# Tuning a nanobody against a plant methyltransferase domain

The target is a methyltransferase type 11 domain-containing protein from flowering plants (Mesangiospermae). The binding site spans helices, strands and loops, mixing charged and polar side chains with hydrophobic ones.

Target sequence, possibly one domain of the protein: MSAPAMAKLLLVSVLETLGWRPSCLVAEHYEKVVGTDVSEDQLKLARPHPRIRYLYTPESITDDELVALIGGENSADLVTVAQAVHWFDLPKFYSNVTRLLRKPGGVIAVWGYNQIEVSPIFDPIMDRFHGTIVSHWHPKIQYVFDGYKTLPFPFESVGLGSEGKPILLDIPKKLSFEGFLKLLRSWSAVTTAKDQGVDLLSDGVVKEFERAWGGPGLVRSVVYKVFMIAGKVKL

Starting nanobody (VHH): QVQLQESGGGLVQAGGSLRLSCAASGSTFSRLRMGWYRQAPGKQREFVAISNKYSSSYAGSVKGRFTISRDNAKNTVYLQMNSLEPEDTAVYYCNVEDSSGDYWGQGTQVTVSA

Predicted starting complex, target first:
């Protein structure tokens, strides 16, 4: 029996977003996965998987080199980008995706989140914290803030969102208080402020979150408010 | 279940201003993705503006002329429309976007005369 009924190539542009390990989650559904990142450090954190090949793609890579490295023209059945597409040079990225996607039928899906829901007591505290850090975000984060509502997305809809109309999903996950703090510390606004000598997660802020969480040992079921757009090459 | 009620439509001359209001009931208002769409006769309903707790975003055709704002105490979102043009004539619909689906008001007519 032929195990590879068809070559299925998945490109994942961000490997460790949200602690979900997107490349590992999708590997169960594809014969081949290529995971790429511009950061060697992120690639070192990637979870090994027999069907996943992790590739360093430095910012200096040419478009032709990138396309060849991933698998060539028309090689990809699915391209996914988790919590990262807003950082890209979008015209250049979409041109490369158009080259890589199988025609007809190859799909690109981009997704992210901009809030989590924890509890009625916790959520107002999180909203205030978010308000205090807003000035520390890079302007490109605006696409995330509007939930990809205004993200350019020049692909034909496949019924899972479209340009101007992302699909909205409530994704439940279990999260420890330590996991919550790690998530906040991973936010670029927080790391940027810290590099400039401002600790947005001061002891006082952390204690306020901890009390509202219900204590440092409590694991909560939280809801990520996810937005996604998927599409295929317009022919 | 979210219920939406628009008000503030009317007739105005080109260059004029109107302020639309949309009162919402139900769920946590400050976190709702609330916005405005419009539909001119014979055209598809089109996006105008959206607001959530983090930001506001606008269609290119209204940027700089229209401003969306919120009053969480009144559970109300507003659309301030300035420098109105005849092309802005449409029924304006308040909208909430949610994972359970979209919620719409009944619409309010805005007519801009030359």
């Amino acid at each position: 029996m032929s195990a590879p009924a068809m070559a299925k190539l998945l490109l994942v542009s961000v490997l460790e977003t949200l602690g979900w390990r997107p490349s590992c989650l999708v590997a169960e559904h594809y014969e081949k996965v290529v995971g790429t990142d511009v950061s060697e450090d992120q690639l070192k954190l990637a979870r090994p998987h027999p069907r996943i090949r992790y590739l360093y793609t430095p910012e200096s890579i040419t478009d032709d080199e990138l396309v060849a490295l991933i698998g060539g023209e028309n090689s990809a059945d699915l391209v996914t980008v988790a919590q990262a597409v807003h950082w890209f040079d979008l015209p250049k990225f979409y041109s490369n995706v158009t080259r890589l996607l199988r025609k007809p039928g190859g799909v690109i899906a981009v997704w992210g989140y901009n809030q989590i829901e924890v509890s009625p007591i916790f959520d107002p505290i999180m909203d205030r914290f978010h308000g205090t850090i807003v000035s520390h975000w890079h302007p490109k984060i605006q696409y995330v803030f509007d939930g990809y509502k205004t993200l350019p997305f020049p692909f034909e809809s496949v019924g899972l969102g479209s340009e101007g109309k992302p699909i909205l999903l409530d994704i439940p996950k279990k999260l420890s208080f330590e996991g919550f703090l790690k998530l906040l510390r991973s936010w670029s606004a927080v790391t940027t402020a810290k590099d400039q000598g401002v600790d947005l997660l001061s002891d006082g802020v952390v204690k306020e979150f901890e009390r509202a969480w219900g204590g440092p040992g409590l694991v909560r079921s939280v809801v990520y408010k996810v937005f996604m757009i998927a599409g295929k090459v317009k022919l | 279940q979210v219920q939406l009620q628009e008000s503030g439509g009317g007739l105005v001359q080109a260059g004029g201003s109107l302020r639309l209001s949309c009162a919402a009931s139900g769920s946590t208002f400050s976190r709702l993705r609330m916005g405005w769409y419009r539909q001119a006769p014979g055209k598809q309903r089109e996006f105008v503006a959206i607001s959530n707790k983090y930001s506001s975003s606008y269609a290119g055709s209204v940027k700089g002329r229209f401003t969306i704002s919120r009053d969480n105490a009144k559970n109300t979102v507003y659309l301030q429309m300035n420098s109105l043009e005849p092309e802005d004539t449409a029924v304006y619909y308040c909208n909430v976007e949610d994972s359970s689906g979209d919620y719409w008001g009944q619409g309010t007519q805005v007519t801009v005369s030359a």

Every structure and outcome here is a prediction, with no binding experiment behind it. Numbering is sequential along each chain rather than following an antibody scheme.

At the start, the binder's CDR1 loop reaches target D123, D127 and D146, CDR2 sits around target F145, and CDR3 meets target L168 to D170. Each variant is built on the best design so far, the parent, and compared with it.

## Y54F/E97D

Does binding survive Y54F/E97D intact?

Result: Yes, predicted binding is about the same. In CDR2, F54 keeps tyrosine's packing against target H130 and F145 and adds N114. In CDR3, the shorter D97 retains the salt bridge to target K149 but loses the one to K165. The parent stays.

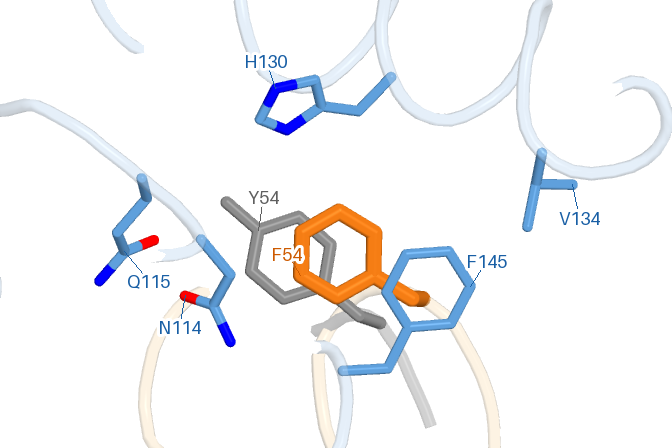
Y54F, with the old side chain gray, the new one orange, and target N114, H130 and F145 among the residues in blue. Each close-up shows one of several predicted models, with close polar atoms joined by dashes; a bond that most other predictions lack is treated as absent in the text.

## I50L/D98K

Would I50L/D98K hurt the binder's grip?

Result: No, it is predicted to improve it, and this becomes the parent. CDR2's residue 50 rests against target K149 before and after, while CDR3's residue 98 only grazes target L168 with either charge. The contacts don't explain the gain.

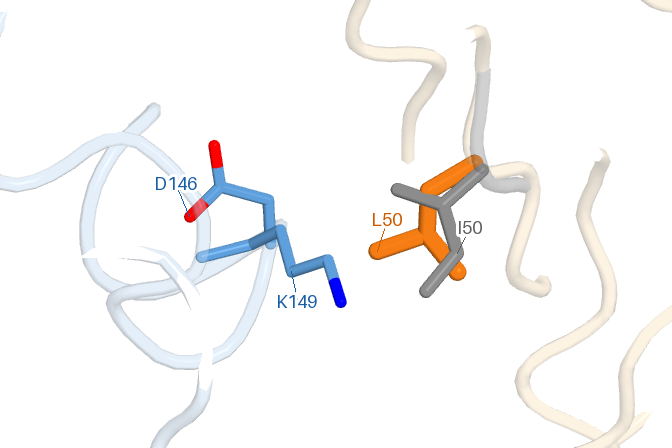
I50L beside target D146 and K149.

## L50G

What's the verdict on L50G?

Result: Unfavorable, with far weaker predicted binding. Glycine has no side chain to lay against target K149, and binder R33 and S57 lose their hydrogen bonds to target D146. Bulk here probably supports the surrounding polar contacts.

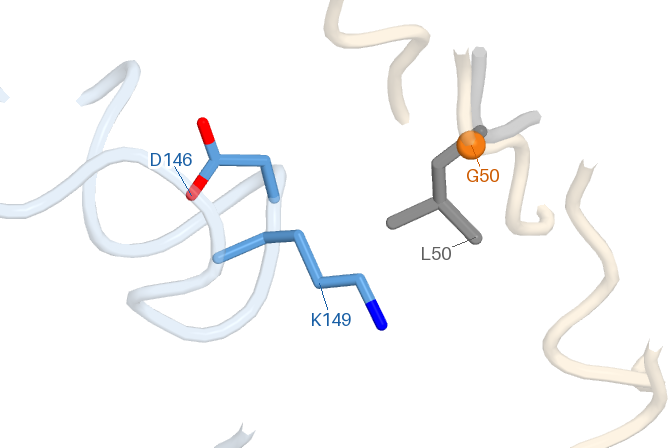
L50G beside target D146 and K149.

## R31T/L50N

Does binding survive R31T/L50N?

Result: No, it weakens sharply in the prediction, and the variant cannot be placed reliably. The parent's R31, in CDR1, forms salt bridges with target D123 and D127 and a hydrogen bond to the I116 backbone. Threonine lacks that reach and charge, while N50 puts a polar group where leucine packed. Either mutation could be responsible.

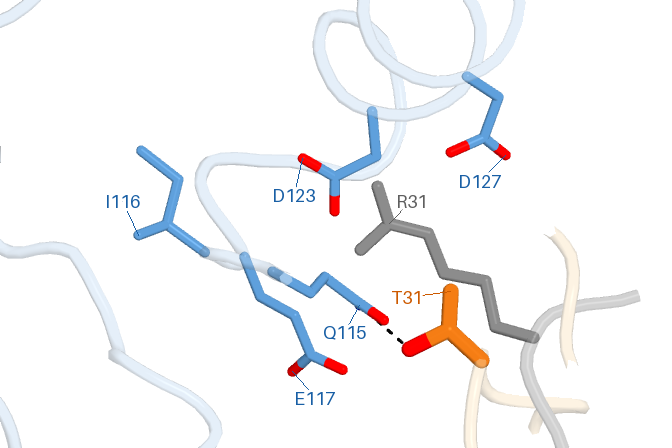
R31T with target I116, D123 and D127.

## S99A/D102E

Would S99A/D102E loosen the binder's hold?

Result: Yes, binding is expected to weaken. In CDR3, A99 still lies against target L168 and L169 but lacks serine's hydrogen bond to D170. E102 keeps the salt bridge to target K165, though binder E97 loses its own. The missing hydroxyl is a plausible cause, but it isn't tested alone.

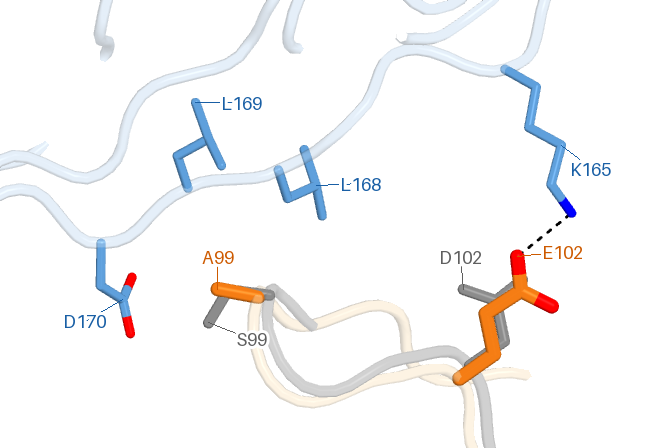
S99A/D102E with target K165, L168, L169 and D170.

## S99H

What's the verdict on S99H?

Result: Strongly unfavorable for predicted binding, with no trustworthy bound arrangement. Serine tucks against the target strand at L168 to D170, where a histidine ring may simply be too large.

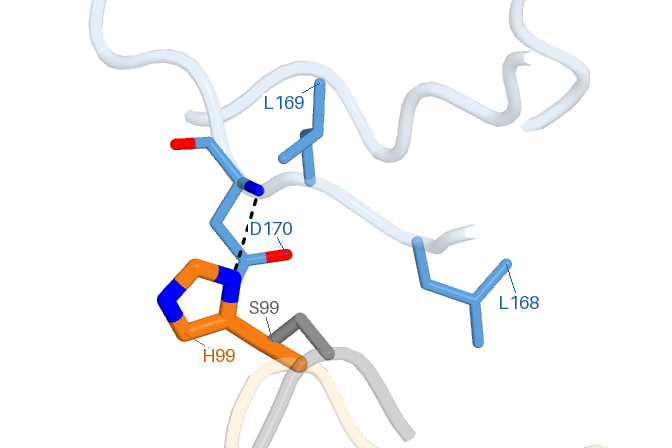
S99H beside target L168, L169 and D170.

## E97V/K98V

Does binding come through E97V/K98V intact?

Result: No, computed binding is far weaker, and the binder's position becomes uncertain. The parent's E97 pairs with target K149 and K165, while its K98 hardly reaches the target. Losing the acid is the natural suspect, although adjacent valines could also reshape CDR3.

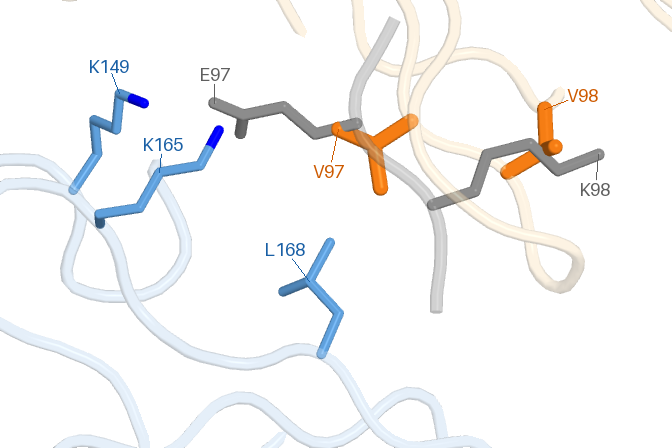
E97V/K98V laid onto the parent's pose, with target K149, K165 and L168.

## M34I/Y54L

Would M34I/Y54L hurt the grip?

Result: No, modelled binding improves, and both mutations carry forward. L54 keeps the packing on target H130 and F145 and adds N114, while binder K53 gains a hydrogen bond to target H130. This patch apparently doesn't need an aromatic partner. CDR1's residue 34 makes no lasting target contact in either form, but could contribute through the nanobody's fold.

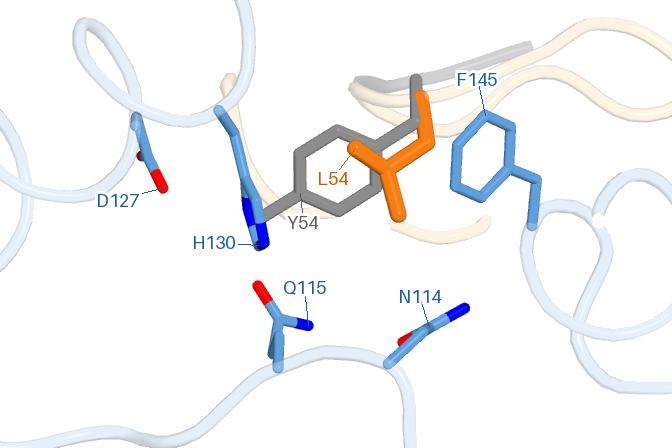
Y54L among target N114, H130 and F145.

## S55Y/K98W

How does S55Y/K98W fare?

Result: Unfavorably, with much weaker predicted binding and no dependable model of the complex. The parent's small S55, in CDR2, sits against target F145, and its K98 only brushes target L168. Large rings may crowd the interface or distort the loops, but their effects can't be separated.

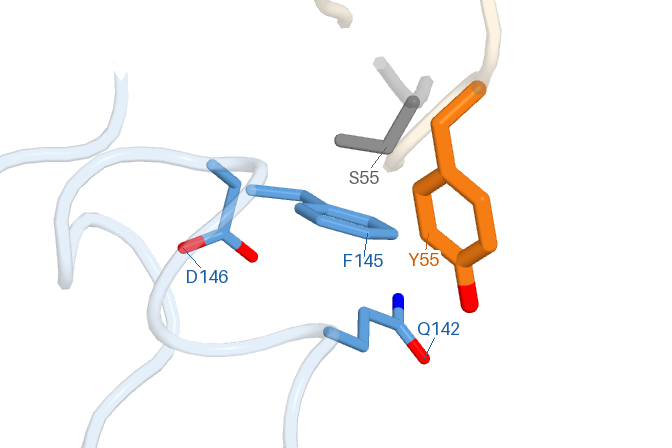
S55Y near target Q142, F145 and D146.

## K53N

Does binding survive K53N intact?

Result: Yes, and it is predicted to improve, making this the parent. Lysine's salt bridge to target D127 and hydrogen bond to H130 give way to hydrogen bonds with target Q115 and D127. Binder S55 also gains one to target Q142. A short amide, able to both donate and accept, seems to fit this CDR2 spot better than a long, charged chain.

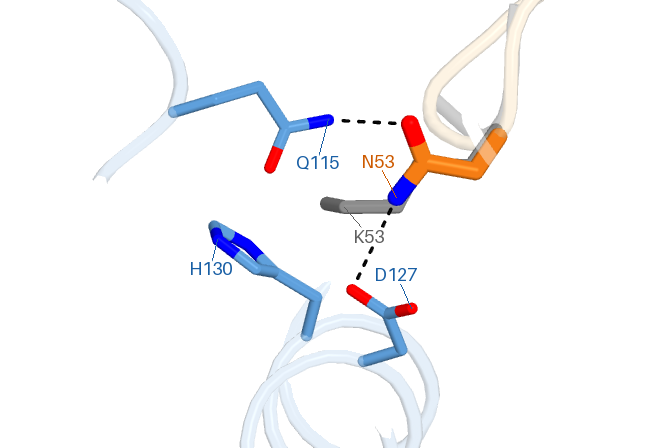
K53N with target Q115, D127 and H130.

## R33H

Would R33H cost the binder some grip?

Result: Yes, predicted binding weakens. From CDR1, arginine hydrogen-bonds to the backbone of target D146 and leans on L168. Histidine merely skims target N114, and is probably too short to replace those contacts.

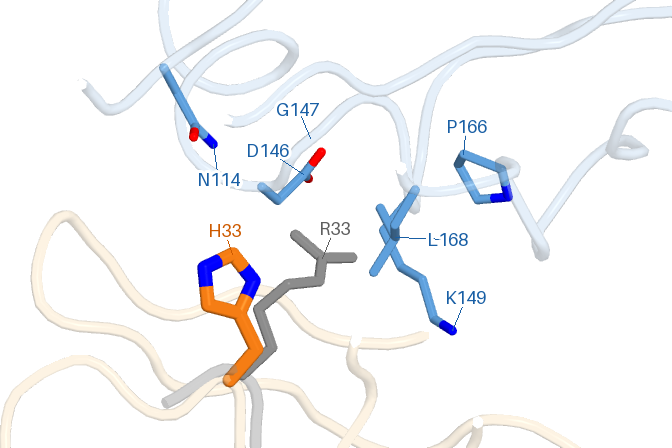
R33H with target N114, D146 and L168.

## S57R

What's the verdict on S57R?

Result: Unfavorable, with a large drop in computed binding. In CDR2, serine hydrogen-bonds to target Q142 and D146. Arginine instead makes a salt bridge to target D146 and a hydrogen bond to T150, but both it and binder S55 let go of target Q142, and binder R33 leaves target L168. The new charge pair apparently can't repay the disrupted network.

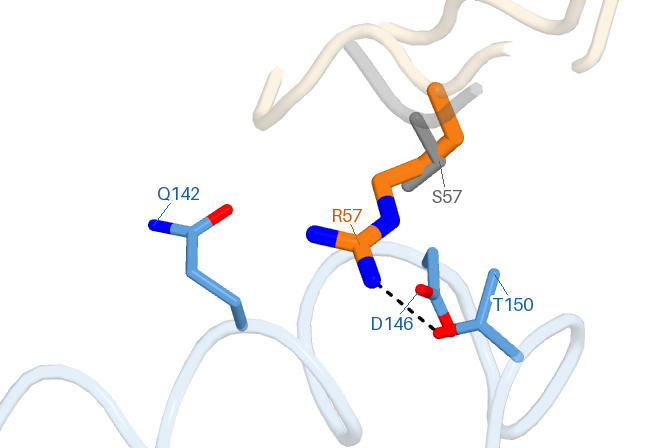
S57R beside target Q142, D146 and T150.

## S99T

Does binding withstand S99T?

Result: Yes, it is essentially unchanged in the prediction, so the parent keeps serine. Threonine preserves the hydrogen bond to target D170 and the packing along L168 and L169. Together with the alanine and histidine variants, this suggests a preference for a small side chain bearing a hydroxyl.

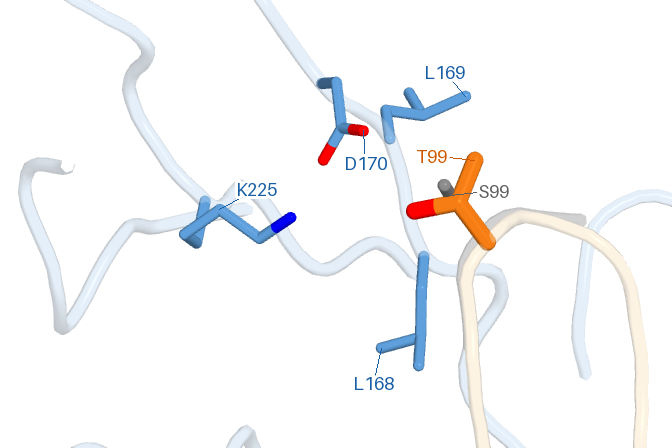
S99T beside target L168, L169 and D170.

## S55R/E97Q

Would S55R/E97Q hurt the binder's hold?

Result: Yes, binding is expected to weaken greatly. R55 keeps contact with target Q142 and F145 and reaches V134. Q97 trades the salt bridge with target K149 for a hydrogen bond to the P166 backbone and packing on L168. Binder N53 and S57 also lose hydrogen bonds to target Q115 and D146, respectively. Added bulk, lost charge or both could be to blame.

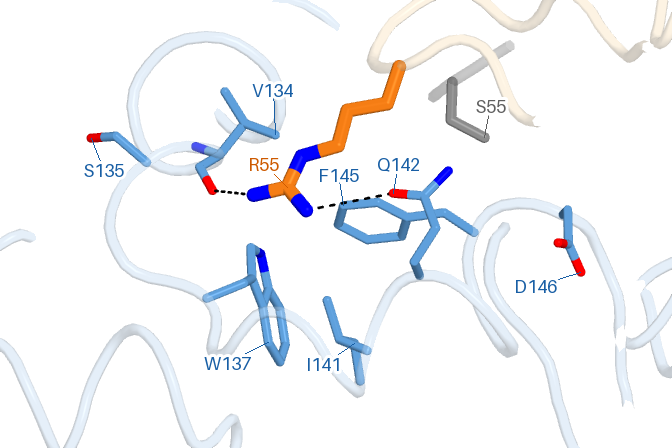
S55R among target V134, Q142 and F145.

## N53L/L54Q

What's the verdict on N53L/L54Q?

Result: Neutral. Predicted binding is about level, and the parent stays. L53 gives up asparagine's hydrogen bonds to pack against target N114, Q115 and F145, while Q54 leaves that patch and bonds to the backbone of target D127. The neighbors roughly swap roles, which may explain the tie.

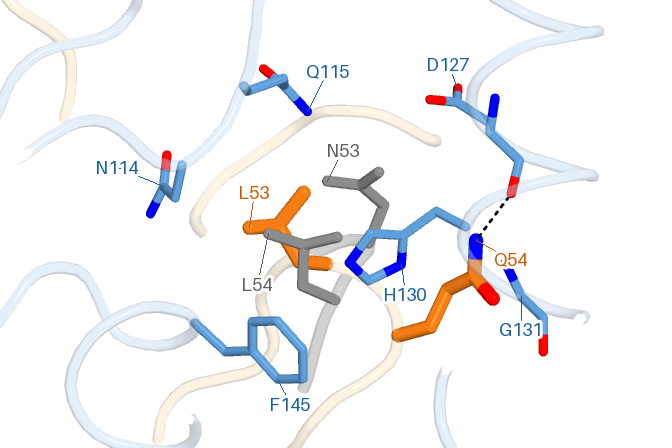
N53L/L54Q with target N114, Q115, D127, H130 and F145.

## L50I

Does binding survive L50I intact?

Result: Yes, modelled binding holds steady, and the parent keeps leucine. Both isomers lie against target K149, though with isoleucine binder R33 slips off target L168. This reversion hints that D98K drove the earlier I50L/D98K gain, although other residues have changed since.

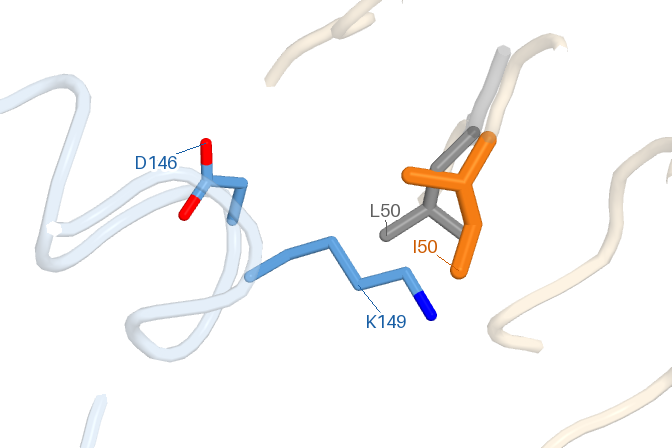
L50I beside target D146 and K149.

## The final design: M34I/I50L/K53N/Y54L/D98K

The best design overall is the one produced by the K53N step. Its predicted binding is far better than the starting nanobody's, and its interface is modelled with confidence.

Final sequence: QVQLQESGGGLVQAGGSLRLSCAASGSTFSRLRIGWYRQAPGKQREFVALSNNLSSSYAGSVKGRFTISRDNAKNTVYLQMNSLEPEDTAVYYCNVEKSSGDYWGQGTQVTVSA

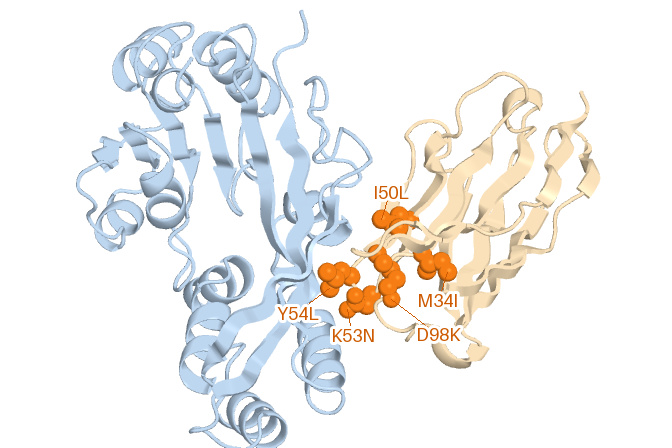
The final complex, with the target pale blue, the binder pale orange and side chains that differ from the start as orange spheres.

## What this target wants from a binder

In CDR1, the predictions favor long, positive side chains: R31 for target D123 and D127, and R33 to reach the backbone of target D146.

In CDR2, they favor compact polar residues around a hydrophobic contact. N53 bonds to target Q115 and D127, N52 to the backbone of target F145, and serines 55 to 57 to target Q142, with S57 also holding target D146. Leucine covers the target's F145 patch from position 54, or about equally well from 53 when 54 is glutamine.

Target K149 is best served by leucine or isoleucine at binder position 50 and an acid at 97, alongside framework Y37 and F47. At binder position 99, serine or threonine suits target D170. Binder I34 and K98 arrive in improved variants but make little or no target contact.

The predictions argue against glycine at 50, histidine at 33, and bulky residues at 57 or 99. Bulk at 55 and loss of charge at 31 or 97 also look risky, though that evidence comes only from paired mutations. At this site, a new contact appears to be worth little if it displaces the hydrogen bonds around it.